The target was a non-specific lipid-transfer protein from Malpighiales.

Target sequence: MGKRVMMGFWAFGLIVLLMSSAKTVHGITCGGALIALQPCLSFLVGIDPSPDASCCQAVASINQQANTKEIRQQLCQCFKQSGSSFGVQPEKAKQIPDLCHVQVPVPIDPNVDCST

Starting nanobody (VHH), numbered sequentially along the chain: EVQLVESGGGLVQPGGSLTLSCAASGFTVGSVIMAWYRQAPGKKRELVAGISTKGRTGYADSVKGRFTISRDNAKNSVYLQMNSLRAEDTAVYYCAAARIDRTPGGIRIGYWGQGTLVTVSS

Folding the sequences together gives this model.
């Protein structure tokens, strides 16, 4: 006397759950933020004397998307590591809030302490 | 394929001059920010000079007035004229294209040459 085994009915549910669950879009990624901040690079390294409109728009957009402490800390570390590689000048980075009129931005400064 | 090849480094006495060259392939030097960086032993890499796509130039304070960056679009090359060299200018000098790209392996941050050594010593 054999036992029947019904196997096909259980597998399809797992595939649907994997497709839609995790990658929420409430924030911005390190890669996306770096691409968006590329217009700021000439100012941040000291080539241009001021940030242009594209730079300031990118800073404002990133600041709006960095709406949790976790996202802000992740982006701060991202910018610190990437800025150190390109020689971002801390003095230029500190001018961005005033020059772009952005309140409480995510720091782009390679010397900042991101724990705050 | 993007490639940057530096040349012109060497040994020079204090007060001397050198011209560094950077030949680019795989892109047009006028289409991105081009820069020279240097790294002395035990130090962080630092920007020395840069030239924007519009031709605007910028310099580190430590080299301003002594170094000049230039770009030759016809030869697809960037140059660093170094005058009045000092011992503290001793470093490996890197040519860089300051651009950020998405790649299959993730985000590529800048393109760099292998570097050319400049030694300023009596």
């Amino acid at each position: 006397m054999g036992k029947r085994v019904m196997m096909g009915f259980w597998a399809f549910g797992l595939i649907v759950l994997l497709m839609s669950s995790a990658k929420t879009v409430h924030g911005i990624t390190c890669g996306g933020a770096l691409i968006a901040l590329q217009p700021c690079l000439s100012f941040l390294v000291g080539i241009d004397p001021s940030p242009d409109a594209s730079c300031c728009q990118a800073v404002a957009s990133i600041n709006q998307q960095a709406n949790t402490k976790e996202i802000r800390q992740q982006l701060c570390q991202c910018f610190k590591q990437s800025g150190s590689s390109f020689g971002v000048q801390p003095e230029k980075a500190k001018q961005i809030p005033d020059l772009c009129h952005v309140q409480v931005p995510v720091p782009i400064d390679p010397n900042v302490d991101c724990s705050t | 394929e993007v490639q940057l090849v530096e040349s012109g480094g060497g040994l020079v006495q204090p007060g001397g001059s050198l011209t560094l060259s950077c030949a680019a392939s795989g892109f047009t030097v006028g289409s991105v920010i081009m820069a020279w960086y240097r790294q002395a032993p035990g130090k962080k890499r630092e920007l020395v000079a840069g030239i924007s796509t519009k031709g605007r130039t910028g310099y580190a304070d430590s080299v301003k007035g002594r170094f000049t960056i230039s770009r030759d679009n016809a030869k697809n090359s960037v140059y660093l004229q170094m005058n009045s060299l000092r011992a503290e200018d001793t470093a490996v000098y890197y040519c860089a294209a300051a651009r950020i790209d998405r790649t299959p392996g993730g985000i590529r941050i800048g393109y760099w040459g292998q570097g050319t050594l400049v030694t300023v010593s009596s």

Every structure and effect on binding described here was computed rather than measured.

The first candidate was R102Y, at a CDR3 arginine that rested against target I35. The predicted consequence was preserved binding, and the starting design remained the current lead. The tyrosine kept that contact and hydrogen-bonded to target T29 and the G32 backbone, but the additions brought no evident benefit.

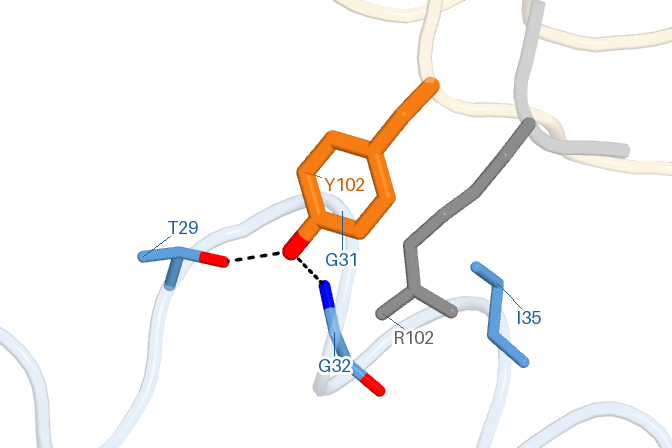
R102Y beside target T29, G32 and I35, with the old side chain in gray, the new one in orange and target residues in blue. These views use one predicted model apiece and draw its polar contacts as dashes; only those that persist from model to model count as bonds in the text.

I100Q+I107W replaced two CDR3 isoleucines: I100 lay against target L34, I35 and Q38, and I107 against target G31. Introducing the pair gave no real shift in modelled binding, and it was not kept. Q100 retained only target L34, while W107 stayed on target G31. New hydrogen bonds from binder I109 and W112 to target S85 may have offset the lost packing.

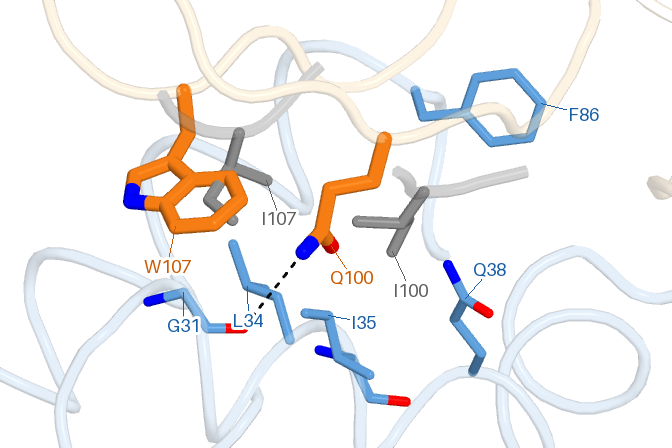
I100Q+I107W with target G31, L34, I35 and Q38.

I109L altered a CDR3 residue that touched target S82 and F86. The variant showed a predicted affinity gain and became the current lead. Leucine met the same two residues, so its different branching probably fitted that surface better.

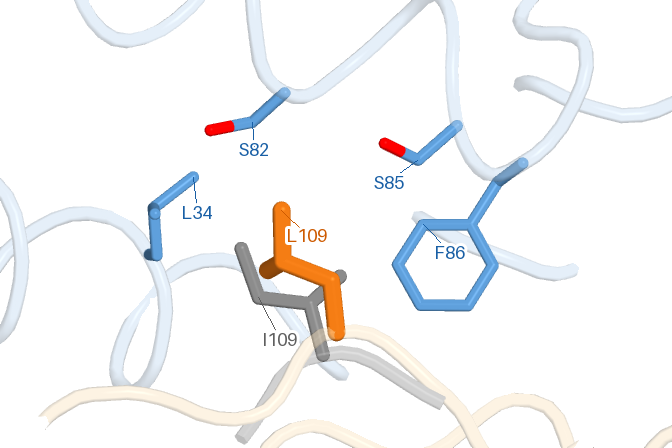
I109L next to target S82, S85 and F86.

S52M+I100M changed a CDR2 serine that grazed target I47 and D48, and the isoleucine contacting target L34, Q38 and F86. The computed consequence was weakened binding. M52 settled against target S42, I47 and D48, but M100, while reaching target I35, lost F86 and the backbone hydrogen bond to Q38. Those losses may have outweighed the added packing.

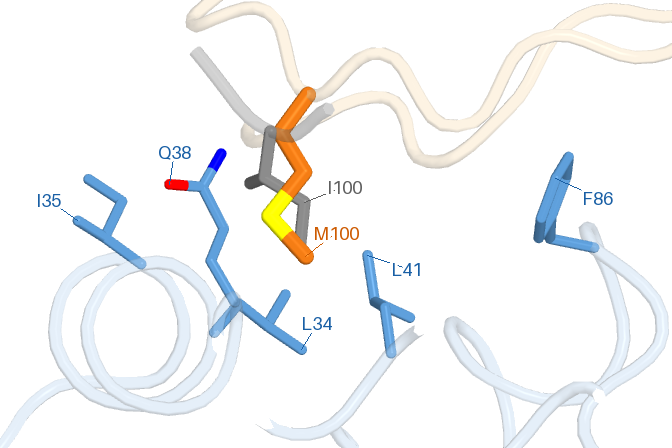
I100M among target L34, I35, Q38 and F86.

I100M+I107N paired the same methionine with a mutation of the isoleucine on target G31. Introducing them brought a decline in predicted binding. M100 again gave up target F86 and the bond to Q38, and the polar N107 hardly reached the target. Either change could have loosened the hold of CDR3.

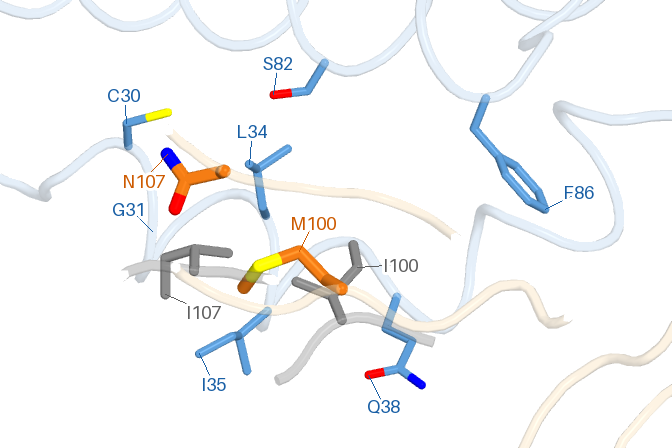
I100M+I107N near target G31, L34, I35 and Q38.

A98F enlarged a CDR3 alanine that sat against target F86. This variant registered a predicted affinity loss. The ring reached target L41 and V45 as well as F86, but may have been too bulky to fit comfortably.

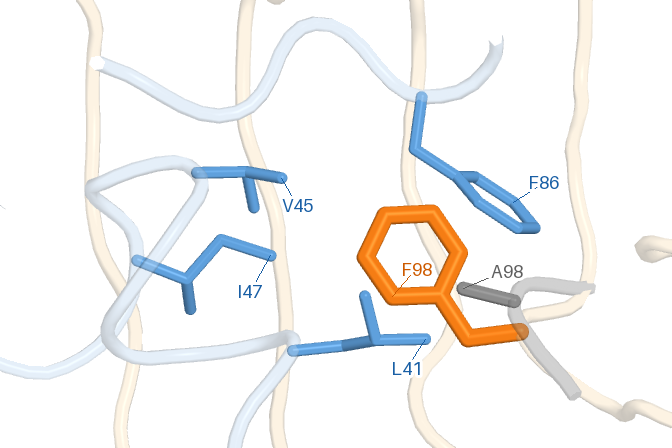
A98F with target L41, V45 and F86, the old binder superimposed on the new pose.

R99I replaced a CDR3 arginine that only brushed target Q38 and F86. Its consequence in the model was weaker binding. The isoleucine made just a glancing contact with target Q38, and such marginal contacts did not explain the result.

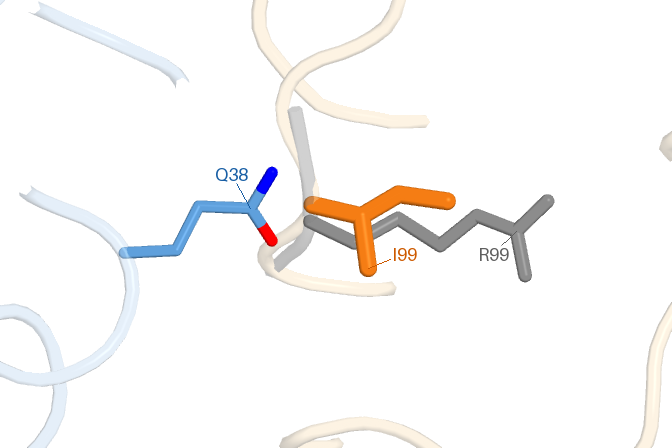
R99I beside target Q38.

A98L+D101V changed the alanine on target F86 and a CDR3 aspartate with no stable target contact. Introducing both improved predicted binding, and this candidate became the current lead. L98 stayed on target F86, binder W112 joined it there, and binder I100 gained target L41. V101 made no lasting contact. Leucine plausibly filled the space better than alanine without phenylalanine's bulk, although neither mutation was tested alone.

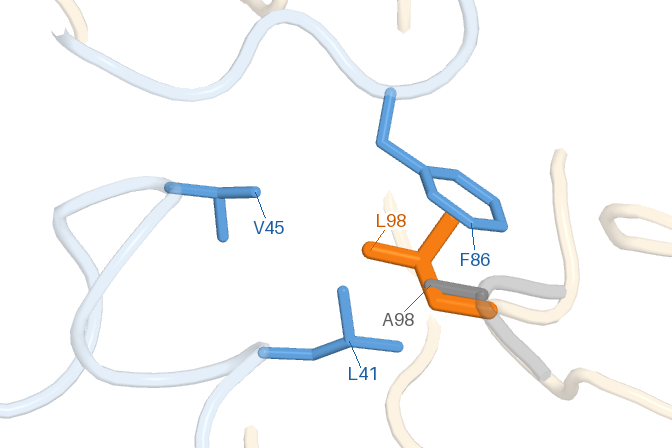
A98L facing target L41, V45 and F86.

In I100L+L109G, the outgoing isoleucine touched target L34, I35, Q38, L41 and F86, and the outgoing leucine touched target S82 and F86. The variant showed a large loss of predicted affinity. L100 kept most of the contacts, but G109 scarcely met target F86, and binder Y37, L98 and W112 also stopped packing against that ring. Removing the side chain at 109 may have undone the hydrophobic cluster, though L100 could have contributed.

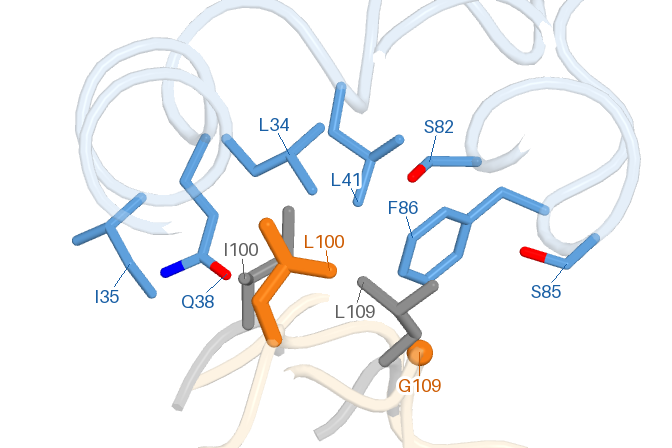
I100L+L109G with target L34, Q38, S82 and F86.

G58V+I100W changed a CDR2 glycine that skimmed target G46 and I47, along with the same well-connected isoleucine. The expected consequence was weakened binding. V58 leaned on target I47, while W100 reached target S82 and V88 at the expense of I35, Q38 and F86. Binder Y37 also lost its hydrogen bond to the target F86 backbone, suggesting that the added bulk disturbed the fit.

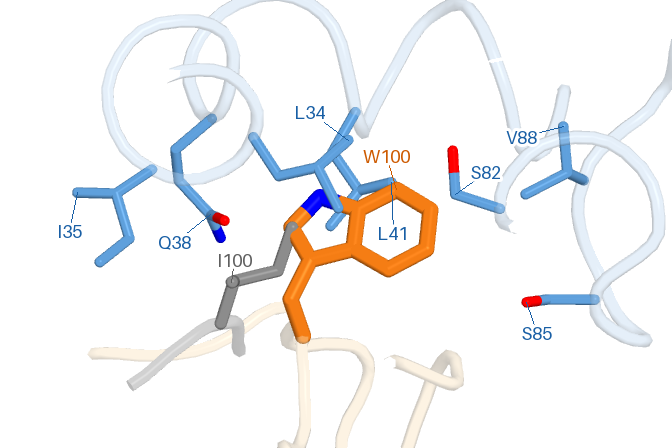
I100W among target L34, L41, S82 and V88.

G50Q+I107L replaced a CDR2 glycine at the edge of target I47 and the isoleucine lying on target G31 and I35. Introducing them produced a steep decline in predicted binding. No reliable pose emerged, so contacts could not supply a reason.

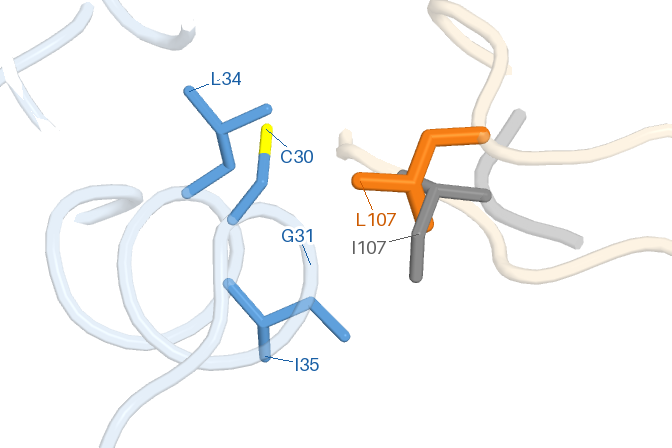
I107L near target G31, L34 and I35.

T57D+I107P combined a mutation of a CDR2 threonine, which lightly touched target I47, with proline at the position over target G31 and I35. The variant lost predicted affinity. D57 remained peripheral, P107 traded target I35 for L34, and the salt bridge from binder R56 to target D48 disappeared. An acid placed near that aspartate or a stiffened CDR3 could have been responsible.

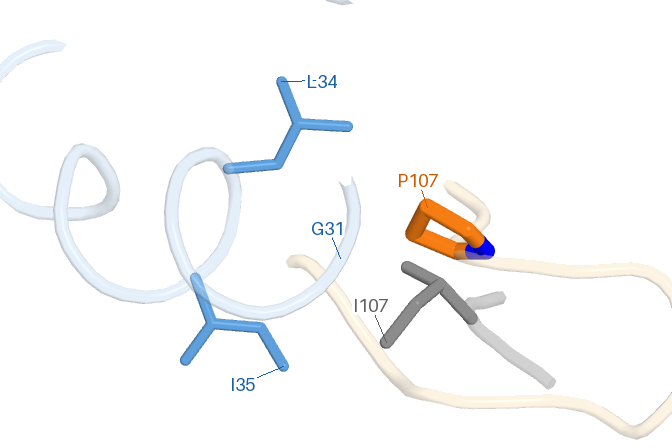
I107P beside target G31, L34 and I35.

I100F put an aromatic ring where isoleucine met target L34, I35, Q38, L41 and F86. The modelled consequence was weaker binding. F100 kept all those partners, but in the framework Y37 lost target F86 and L47 lost target V45. The ring was probably accommodated at a cost to the rest of the interface.

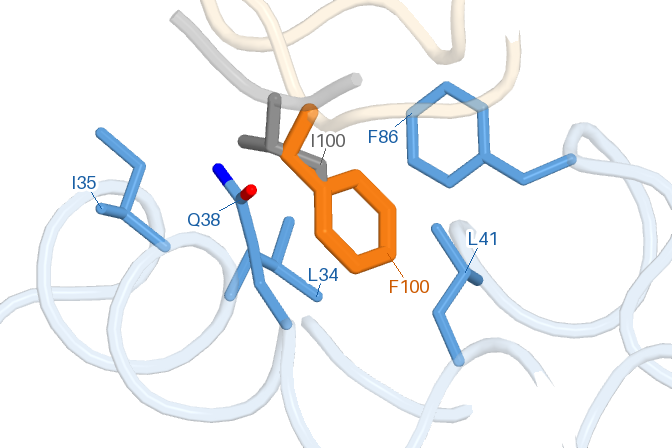
I100F with target L34, I35, Q38, L41 and F86.

R56N+R99V removed two arginines, the first salt-bridged to target D48 and the second just grazing target Q38 and F86. Introducing the pair gave an improvement in computed binding, making it the current lead. Binder N56 and S52 both hydrogen-bonded to target D48, and binder K54 took over the salt bridge, while V99 stayed marginal. This polar network may have explained the gain, but the two mutations were not separated.

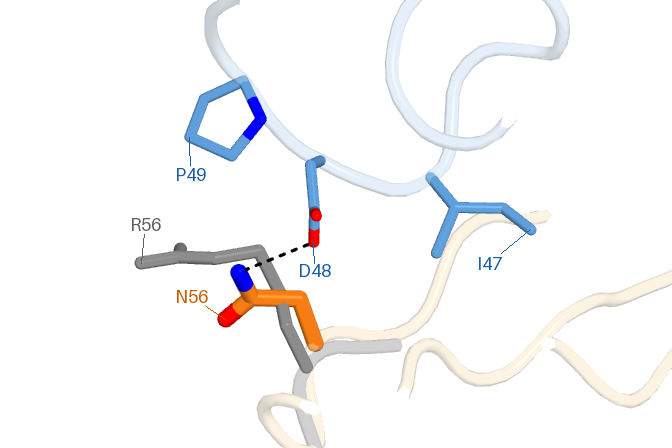
R56N next to target I47, D48 and P49.

L98D+I107T changed the leucine against target L41 and F86 and the isoleucine against target G31 and I35. This variant suffered a large predicted affinity loss. D98 made a backbone hydrogen bond to target Q38 but left F86, binder I100 lost its own bond to that glutamine, and T107 held no steady contact. A charge in a hydrophobic patch was probably costly, as was the lost packing.

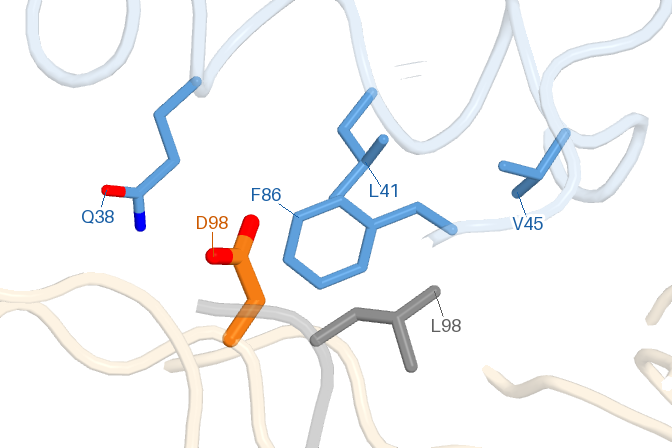
L98D facing target Q38, L41 and F86.

G50Y+N56H replaced the glycine bordering target I47 and the asparagine bonded to target D48. The predicted consequence was much weaker binding. Y50 lay against target I47, but H56 disengaged, binder S52 lost its bond to target D48, and binder I33 came off target L41 and S42. The larger residues may have pushed CDR1 and CDR2 out of position.

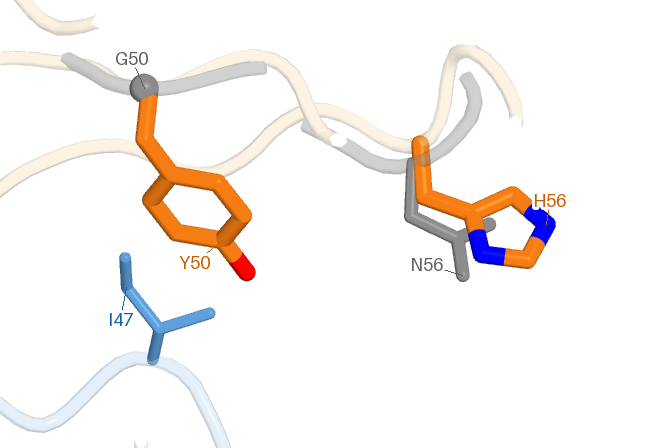
G50Y+N56H with target I47, the old binder superimposed on the new pose.

G50W+S52Y enlarged the same glycine and the serine bonded to target D48. Introducing these aromatics led to a decline in modelled binding. Both touched target I47, and Y52 still bonded to target D48, yet binder I33 again lost target L41 and S42. Crowding around position 50 was a plausible common cause.

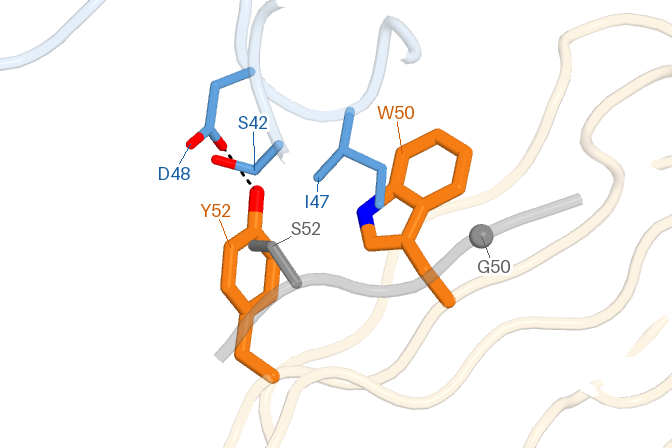
G50W+S52Y near target S42, I47 and D48.

I100L+R102G altered the isoleucine on target L34, I35 and F86 and the arginine on target I35. The variant showed a large drop in predicted affinity. L100 preserved those contacts and the backbone bond to target Q38, but G102 had no stable partner, and binder R45 and W112 lost target S85 and F86, respectively. A more flexible loop or the altered branching at 100 could have been the cause.

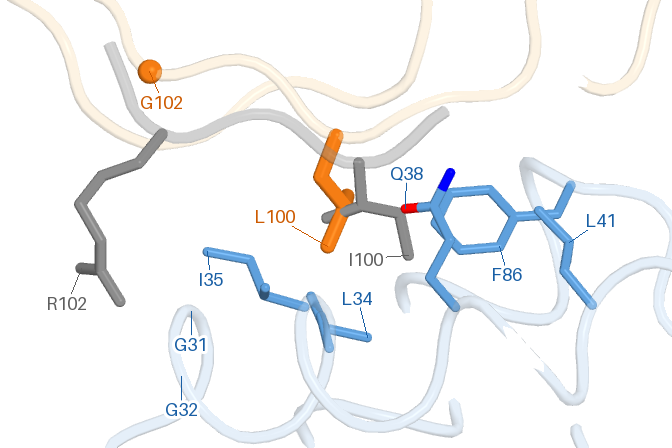
I100L+R102G with target L34, I35, Q38 and F86.

The best design overall carried R56N+A98L+R99V+D101V+I109L. It was predicted to bind far better than the start, with a confidently modelled interface.

Final sequence: EVQLVESGGGLVQPGGSLTLSCAASGFTVGSVIMAWYRQAPGKKRELVAGISTKGNTGYADSVKGRFTISRDNAKNSVYLQMNSLRAEDTAVYYCAALVIVRTPGGIRLGYWGQGTLVTVSS

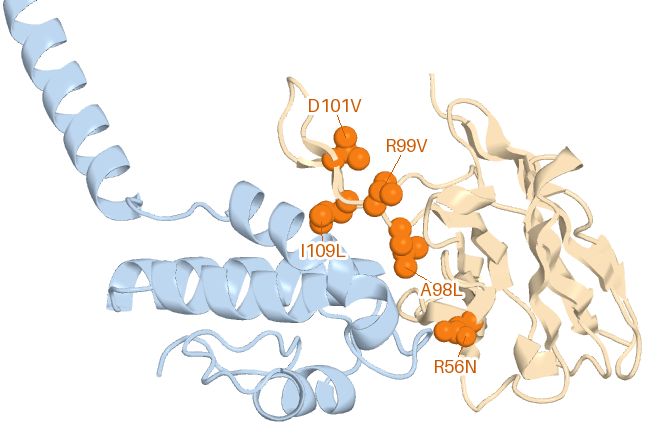
The final complex, with the target in pale blue, the binder in pale orange and side chains that differ from the start as orange spheres.

The predictions favored a binder that surrounded target F86 with the framework aromatics Y37 and W112 and medium-sized aliphatic side chains from CDR3: leucine at 98 and 109, and isoleucine at 100. Binder I100 also covered target L34 and I35 and bonded through its backbone to target Q38. No candidate replacing it did better, although glutamine paired with W107 held level. Around this core, the preferred arrangement kept binder I107 on target G31 and I35, binder I33 on target L41 and S42, and binder L47 on target V45. Target D48 was best served by small hydrogen-bond donors at binder 52 and 56, with K54 supplying the charge.

The predictions disfavored aromatic rings at binder 98 or 100, and candidates carrying an acid at 98, glycine at 102 or 109, or a larger residue in place of G50, though most of these changes were seen only in pairs. Extra contacts from a bigger side chain seldom helped when established ones were lost elsewhere.